Engineer: The target is a halobacterial output domain-containing protein from Natrialbaceae, and the site spans several helices and a neighbouring strand. The binder is a nanobody.

Target: MDDDRATTDDEIERLRSRPPGHDSDDPYEDVTLETLPDWWAQAVRLFENHNLRPFRPSRFADGELTHEVVDRLERDFDVTIRIAGVDVRYGDDWTVFVDDELVASIPRRRSRDGHTVFERSSAEFESIIRSGVGDQ

Starting binder: QVQLAETGGGLVQPGGARTLSCAASESVRGANYMGWYRQAPGKPRELVAEISNGGVTKYGDSLKGRFTISRDNAANTVNLQMNNLAPEDTALYYCNAIIIIPRLDYVYWGQGTQVTVSS

This is the structural model for those sequences.
Amino acid sequence: MDDDRATTDDEIERLRSRPPGHDSDDPYEDVTLETLPDWWAQAVRLFENHNLRPFRPSRFADGELTHEVVDRLERDFDVTIRIAGVDVRYGDDWTVFVDDELVASIPRRRSRDGHTVFERSSAEFESIIRSGVGDQ
Amino acid sequence: QVQLAETGGGLVQPGGARTLSCAASESVRGANYMGWYRQAPGKPRELVAEISNGGVTKYGDSLKGRFTISRDNAANTVNLQMNNLAPEDTALYYCNAIIIIPRLDYVYWGQGTQVTVSS
Repeated sequence: MDDDRATTDDEIERLRSRPPGHDSDDPYEDVTLETLPDWWAQAVRLFENHNLRPFRPSRFADGELTHEVVDRLERDFDVTIRIAGVDVRYGDDWTVFVDDELVASIPRRRSRDGHTVFERSSAEFESIIRSGVGDQ
Repeated sequence: QVQLAETGGGLVQPGGARTLSCAASESVRGANYMGWYRQAPGKPRELVAEISNGGVTKYGDSLKGRFTISRDNAANTVNLQMNNLAPEDTALYYCNAIIIIPRLDYVYWGQGTQVTVSS
């Protein structure tokens, strides 16, 4: 499975306004969705059903999928983690909350291919969460 | 481009009632959560009510059954019915919407509508 399947975060209006149909670059055209994790397959189907551009999951700088890292850390620390973009524009940092408490801001870039990449490794993100939990 | 527009604020007498309404643009249709927050002068913004696209509600601790949130997905609106208003409810009331794209929360805020409860 190619790692190029990130959804661009700057494009919420495009997600909702029914962009043109599938591009010739549909990464899921020959993919059996049951081979993907459930959260990923559901997102792909949702985007397809609404004629949105193909879903592309966000990642940390080391390539780890945001969803899987956050799921693991929530389980390991028994907390709720949210990564929020509040009225964000290009170049704005995103805010990390642990149990509704702000613990950090992390930079986000849009790759040339339109993928969302947080400019922290998954290990750096884990360190941020661990520190936030310890201070509570 | 305005994604959320609040209406229904104004001056109200103690014990009165008021309904706030929030019209959402098509760009935020189907948001996973919509809600109302309020901010009184010199105080932090606090949750009033939140409602999921499936109708599950959550209310702020201080409101104890006086406020009711409802959502009309077809009209793309969220409403806050406020009863038995008191001077302590005087605040700027903000609508918000949260769109979740696996594990990213896109949070949008309206400009706010003032509710003033005069004694």

Analyst: The structures and binding effects are all computed, and none has been tested experimentally. Numbering runs sequentially along each chain, without an antibody scheme. Every substitution is in the binder, whose starting sequence is our first working design.

Engineer: The first trial makes G30->Q, L104->F and Y106->S. G30, in the CDR1 loop, has no steady contact. In CDR3, L104 rests against target S58, W94, T116 and F118, and Y106 against W94. Would you expect this to destabilise the complex?

Analyst: Yes, it is likely much less stable, and no reliable pose emerges. Altering both side chains that meet target W94 may disrupt the packing there.

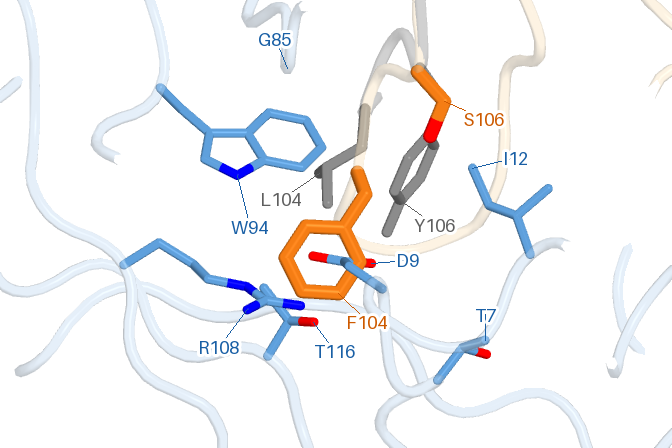
L104->F and Y106->S are overlaid on the earlier pose near target W94 and T116, with old side chains gray, new ones orange and target residues blue. Dashes in these pictures mark polar contacts in a single prediction; some don't hold up in repeat predictions, and the text doesn't count them.

Engineer: Next come I101->V and V107->M. I101 touches target F47 and F55, while V107 lies against target V86 and forms backbone hydrogen bonds with G85 and D87. Does this make a better binder?

Analyst: No, a worse one is predicted, with an uncertain pose. Valine may reach the aromatic rings less well, or flexible methionine may suit strand pairing less than a beta-branched residue.

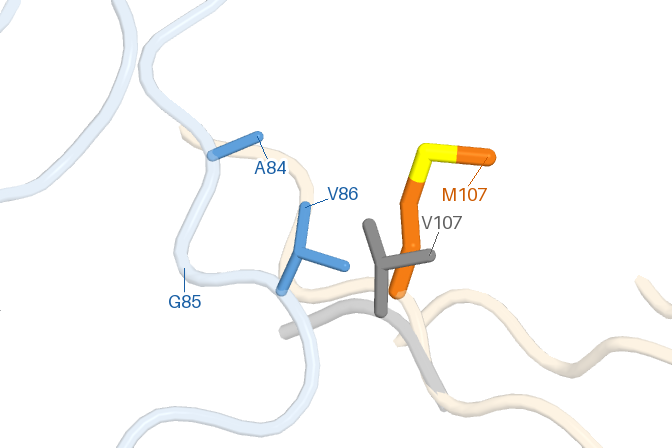
V107->M is overlaid on the earlier pose beside target A84, G85 and V86.

Engineer: How do S27->E, Y106->F and Y108->A stack up against the working design? S27 has no lasting contact, Y106 meets target W94, and Y108 grazes target D87.

Analyst: Far behind in predicted binding. The variant cannot be placed confidently, so the lost hydroxyl at 106 and ring at 108 are only suspects.

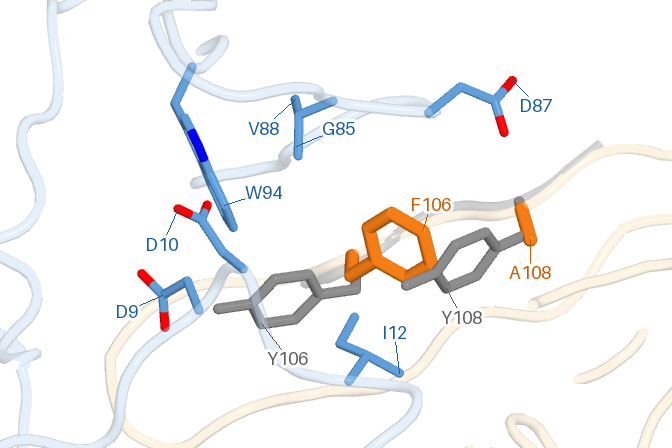
Y106->F and Y108->A are overlaid on the earlier pose near target D87, V88 and W94.

Engineer: Take I98->A, I101->N and Y106->D. I98 brushes target R82, I101 contacts target F47 and F55, and Y106 target W94. Is stronger binding predicted?

Analyst: No, it appears far weaker, with no dependable pose. Small polar side chains probably make poor partners for those aromatic residues.

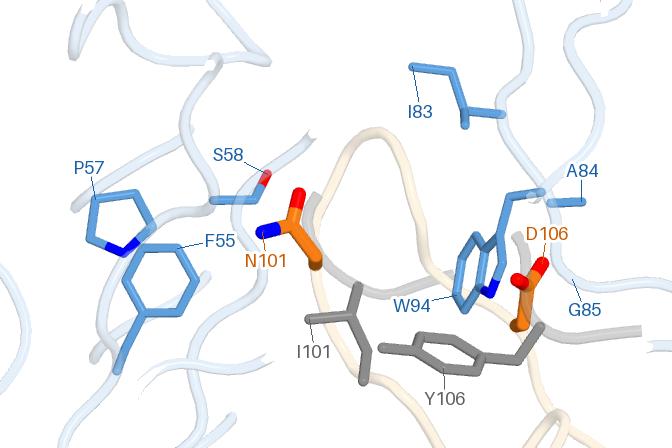
Y106->D and I101->N are shown with target F55 and W94.

Engineer: Is binding lost with V28->S, D105->T and Y108->W? V28 has no steady partner, and Y108 skims target D87. D105 forms a salt bridge with target R82, touches A84 and pairs its backbone with I83 and G85.

Analyst: Yes, predicted binding declines sharply. The pose is unresolved, but threonine cannot supply the salt bridge, which may contribute.

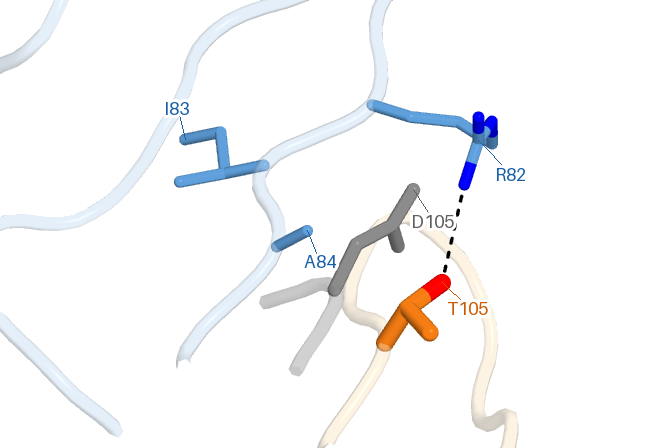
D105->T is shown beside target R82, I83 and A84.

Engineer: Would you expect L104->R, D105->L and Y106->F to destabilise the complex? L104 and Y106 share target W94, and D105 pairs with target R82.

Analyst: Yes, it is likely destabilised, and its pose is unclear. Putting a charge among aromatics while removing one beside arginine plausibly mismatches both spots.

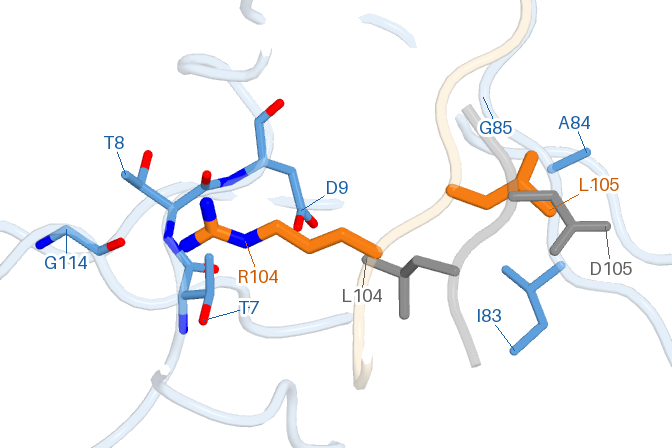
D105->L and L104->R are overlaid on the earlier pose near target I83, A84 and G85.

Engineer: Do L104->Y and Y106->F make a better binder? Both old residues touch target W94, and L104 also reaches target F118.

Analyst: No, a far worse one is expected. There is no trustworthy pose to inspect, though a ring may be too bulky for leucine's place, and the hydroxyl at 106 may matter too.

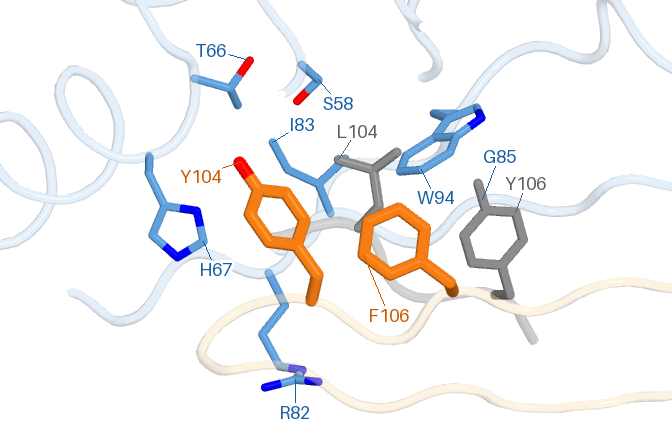
L104->Y and Y106->F are shown with target S58, I83 and W94.

Engineer: This trial combines R103->F, L104->E and D105->W. R103 lies along target H67 and V70 and forms salt bridges with D71 and E74. L104 meets target W94 and F118, and D105 target R82. How does it compare?

Analyst: It is predicted to fall behind, and the pose shifts. F103 contacts target T66, H67 and V70 and bonds to the I83 backbone. E104 hydrogen-bonds to target S58, and W105 keeps the strand pairing while leaning on target R82. The new contacts apparently cannot repay the lost salt bridges and leucine packing.

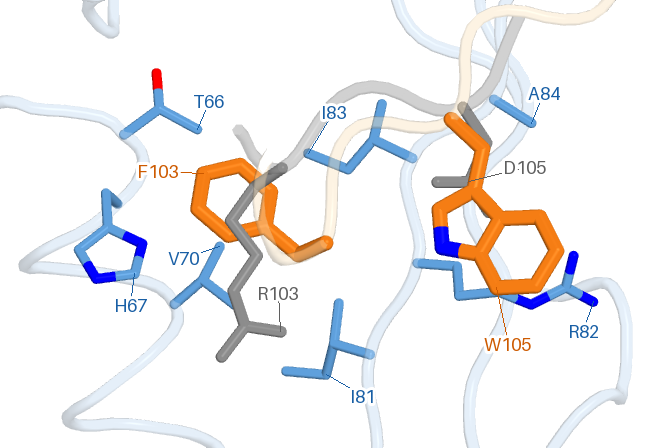
R103->F and D105->W are shown with target H67, V70 and R82.

Engineer: Are Y106->D and V107->M predicted to strengthen binding? Y106 sits against target W94, and V107 against target V86.

Analyst: No, it appears much weaker, without a settled pose. Both substitutions featured in earlier setbacks, and trading a ring for a charge beside tryptophan seems especially costly.

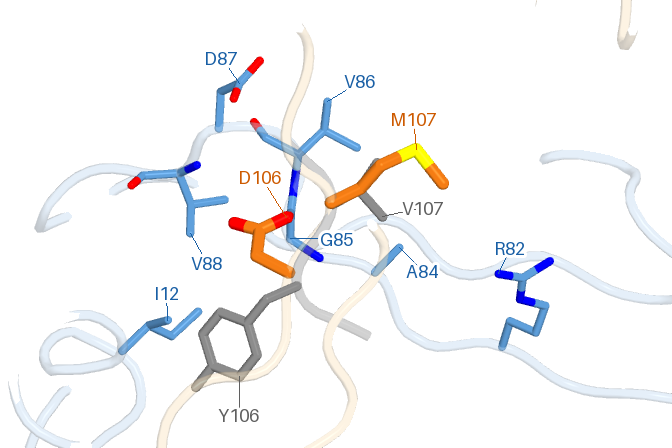
Y106->D and V107->M are overlaid on the earlier pose along target G85, V86 and D87.

Engineer: Is binding lost with G30->P and P102->I? G30 makes no steady contact, while P102 nestles among target W39, A43, F55 and H67.

Analyst: No, a gain is predicted, and both enter the working design. I102 meets the same residues, perhaps filling that largely hydrophobic patch better. P30 has no steady contact either but may stiffen CDR1, where V28 now engages target H50. Either substitution could be responsible.

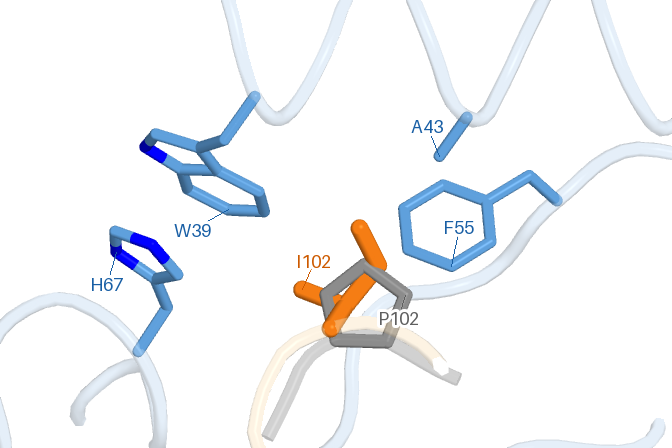
P102->I is shown among target W39, A43, F55 and H67.

Engineer: Now consider I102->L, R103->K and V107->I. I102 occupies that patch, R103 pairs with target D71 and E74, and V107 runs along target G85 to D87. Would you expect destabilisation?

Analyst: No, the complex is likely stabilised, and all three carry forward. Each keeps its partners, so subtle improvements in fit may be at work. Elsewhere, binder V28 moves from target H50 to the N49 backbone, binder S27 meets target H50, and binder Q1 bonds to target N51.

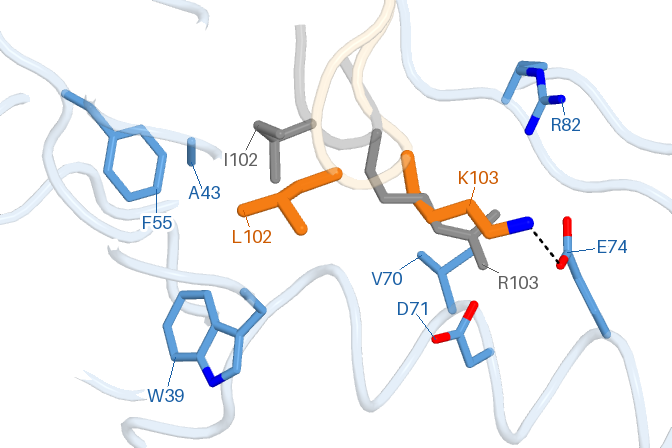
R103->K and I102->L are shown with target W39, F55, D71 and E74.

Engineer: Do N53->L, D105->E and I107->V improve the binder? N53, in CDR2, has no regular partner, D105 pairs with target R82, and I107 touches target V86.

Analyst: No, predicted binding is about the same, so the working design stays. E105 retains the salt bridge, and both it and V107 keep their backbone bonds, which may explain the tolerance. L53 gains no steady contact.

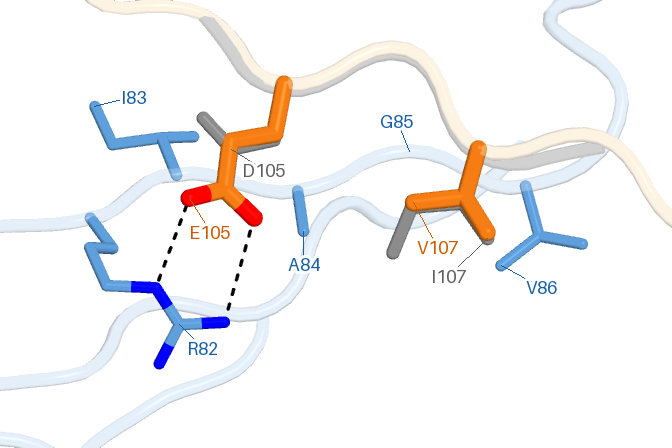
D105->E and I107->V are shown along target R82 to V86.

Engineer: How do L102->I and Y108->D stack up? L102 sits in the target's W39 patch, and Y108 now rests on target D87.

Analyst: Far behind, by prediction, with no reliable pose. Isoleucine was accommodated at 102 before, so suspicion falls on D108, which removes a ring and could repel target D87.

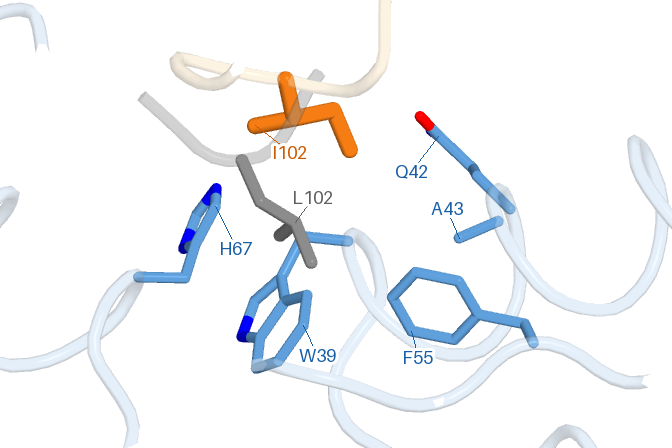
L102->I is shown among target W39, A43, F55 and H67.

Engineer: Is stronger binding predicted for V28->A, N53->L and I99->L? V28 touches target N49 and bonds to its backbone, N53 lacks steady contacts, and I99 meets target H50.

Analyst: Yes, it appears stronger, and all three join the working design. A28 and L99 keep those contacts, and L53 adds none. Binder Q1 loses its bond to target N51, and binder R29 leaves target H50, so the contacts do not explain the gain.

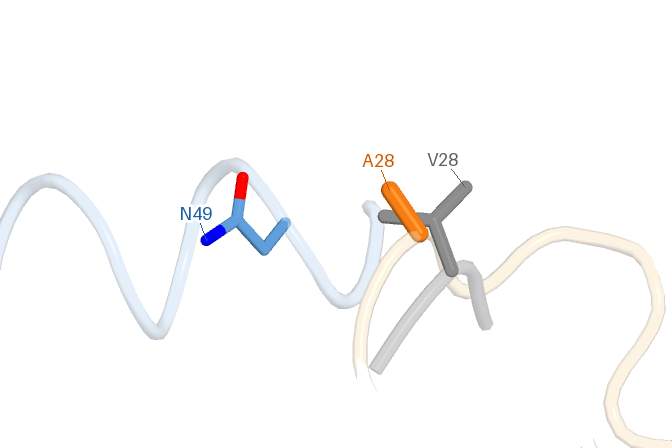
V28->A is shown beside target N49.

Engineer: Is binding lost with L102->V and K103->R? L102 touches target W39, A43, F55 and H67, and K103 pairs with target D71 and E74.

Analyst: Yes, modelled binding declines. R103 keeps the salt bridges, but V102 no longer reaches target A43, suggesting that valine underfills the patch. CDR1 contacts also rearrange, so the cause is uncertain.

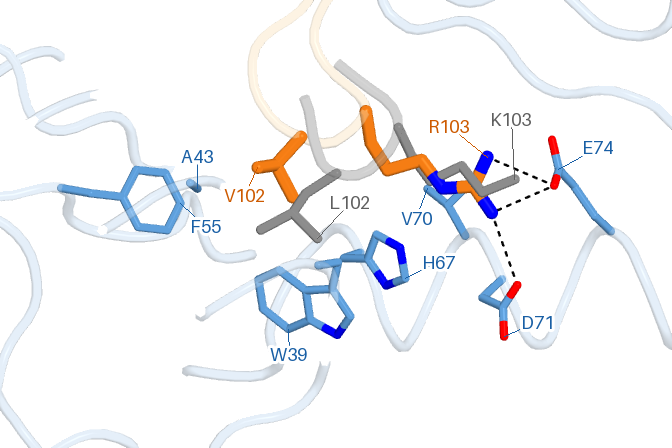
K103->R and L102->V are shown with target A43, F55, D71 and E74.

Engineer: Would you expect A28->V, P30->A and Y106->W to destabilise the complex? A28 bonds to target N49, P30 grazes target H50, and Y106 now contacts target F47, D87 and W94.

Analyst: Yes, it is likely greatly destabilised. W106 keeps target F47 and W94 but trades D87 for V88. Binder V28 loses its hold on the target, and binder E26 loses its bond to target N51. A looser CDR1, an oversized ring or both could be the cause.

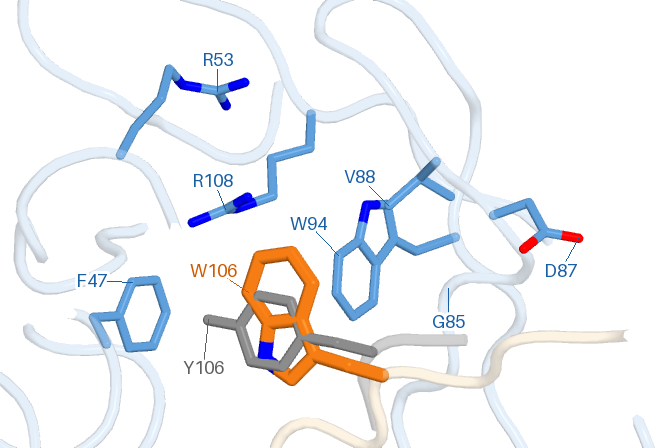
Y106->W is shown with target F47, D87, V88 and W94.

Engineer: Which design comes out best overall?

Analyst: The one carrying V28->A, G30->P, N53->L, I99->L, P102->L, R103->K and V107->I. It is predicted to bind far better than the start, with a confidently modelled interface.

Final binder: QVQLAETGGGLVQPGGARTLSCAASESARPANYMGWYRQAPGKPRELVAEISLGGVTKYGDSLKGRFTISRDNAANTVNLQMNNLAPEDTALYYCNAILIILKLDYIYWGQGTQVTVSS

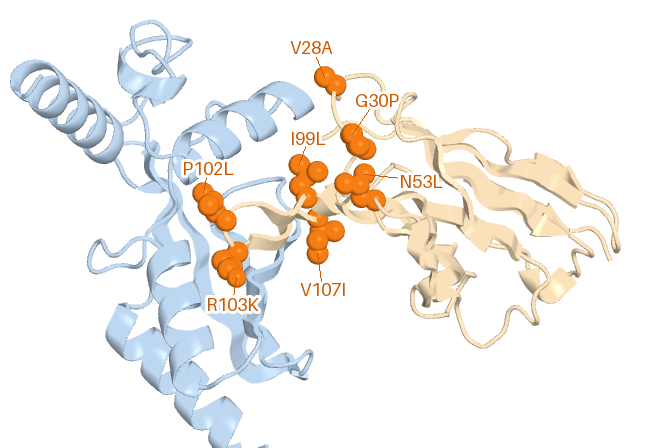
The whole final complex shows the target in pale blue, the binder in pale orange and side chains that differ from the start as orange spheres.

Engineer: What does this target want from a binder?

Analyst: The predictions favor a CDR3 that pairs its backbone with target I83, G85 and D87 through positions 105 and 107, with aspartate or glutamate at 105 for target R82 and isoleucine or valine at 107. They favor aliphatic I101, L102 and L104 against the target's aromatic patches, a positive residue at 103 for target D71 and E74, and tyrosines at 106 and 108. CDR1 adds a hold on target N49 to N51.

They disfavor rings or charges at 104, losing the acid at 105, smaller side chains at 101 or 102, methionine at 107, and replacing either tyrosine. Since substitutions always came in groups, each preference remains an inference.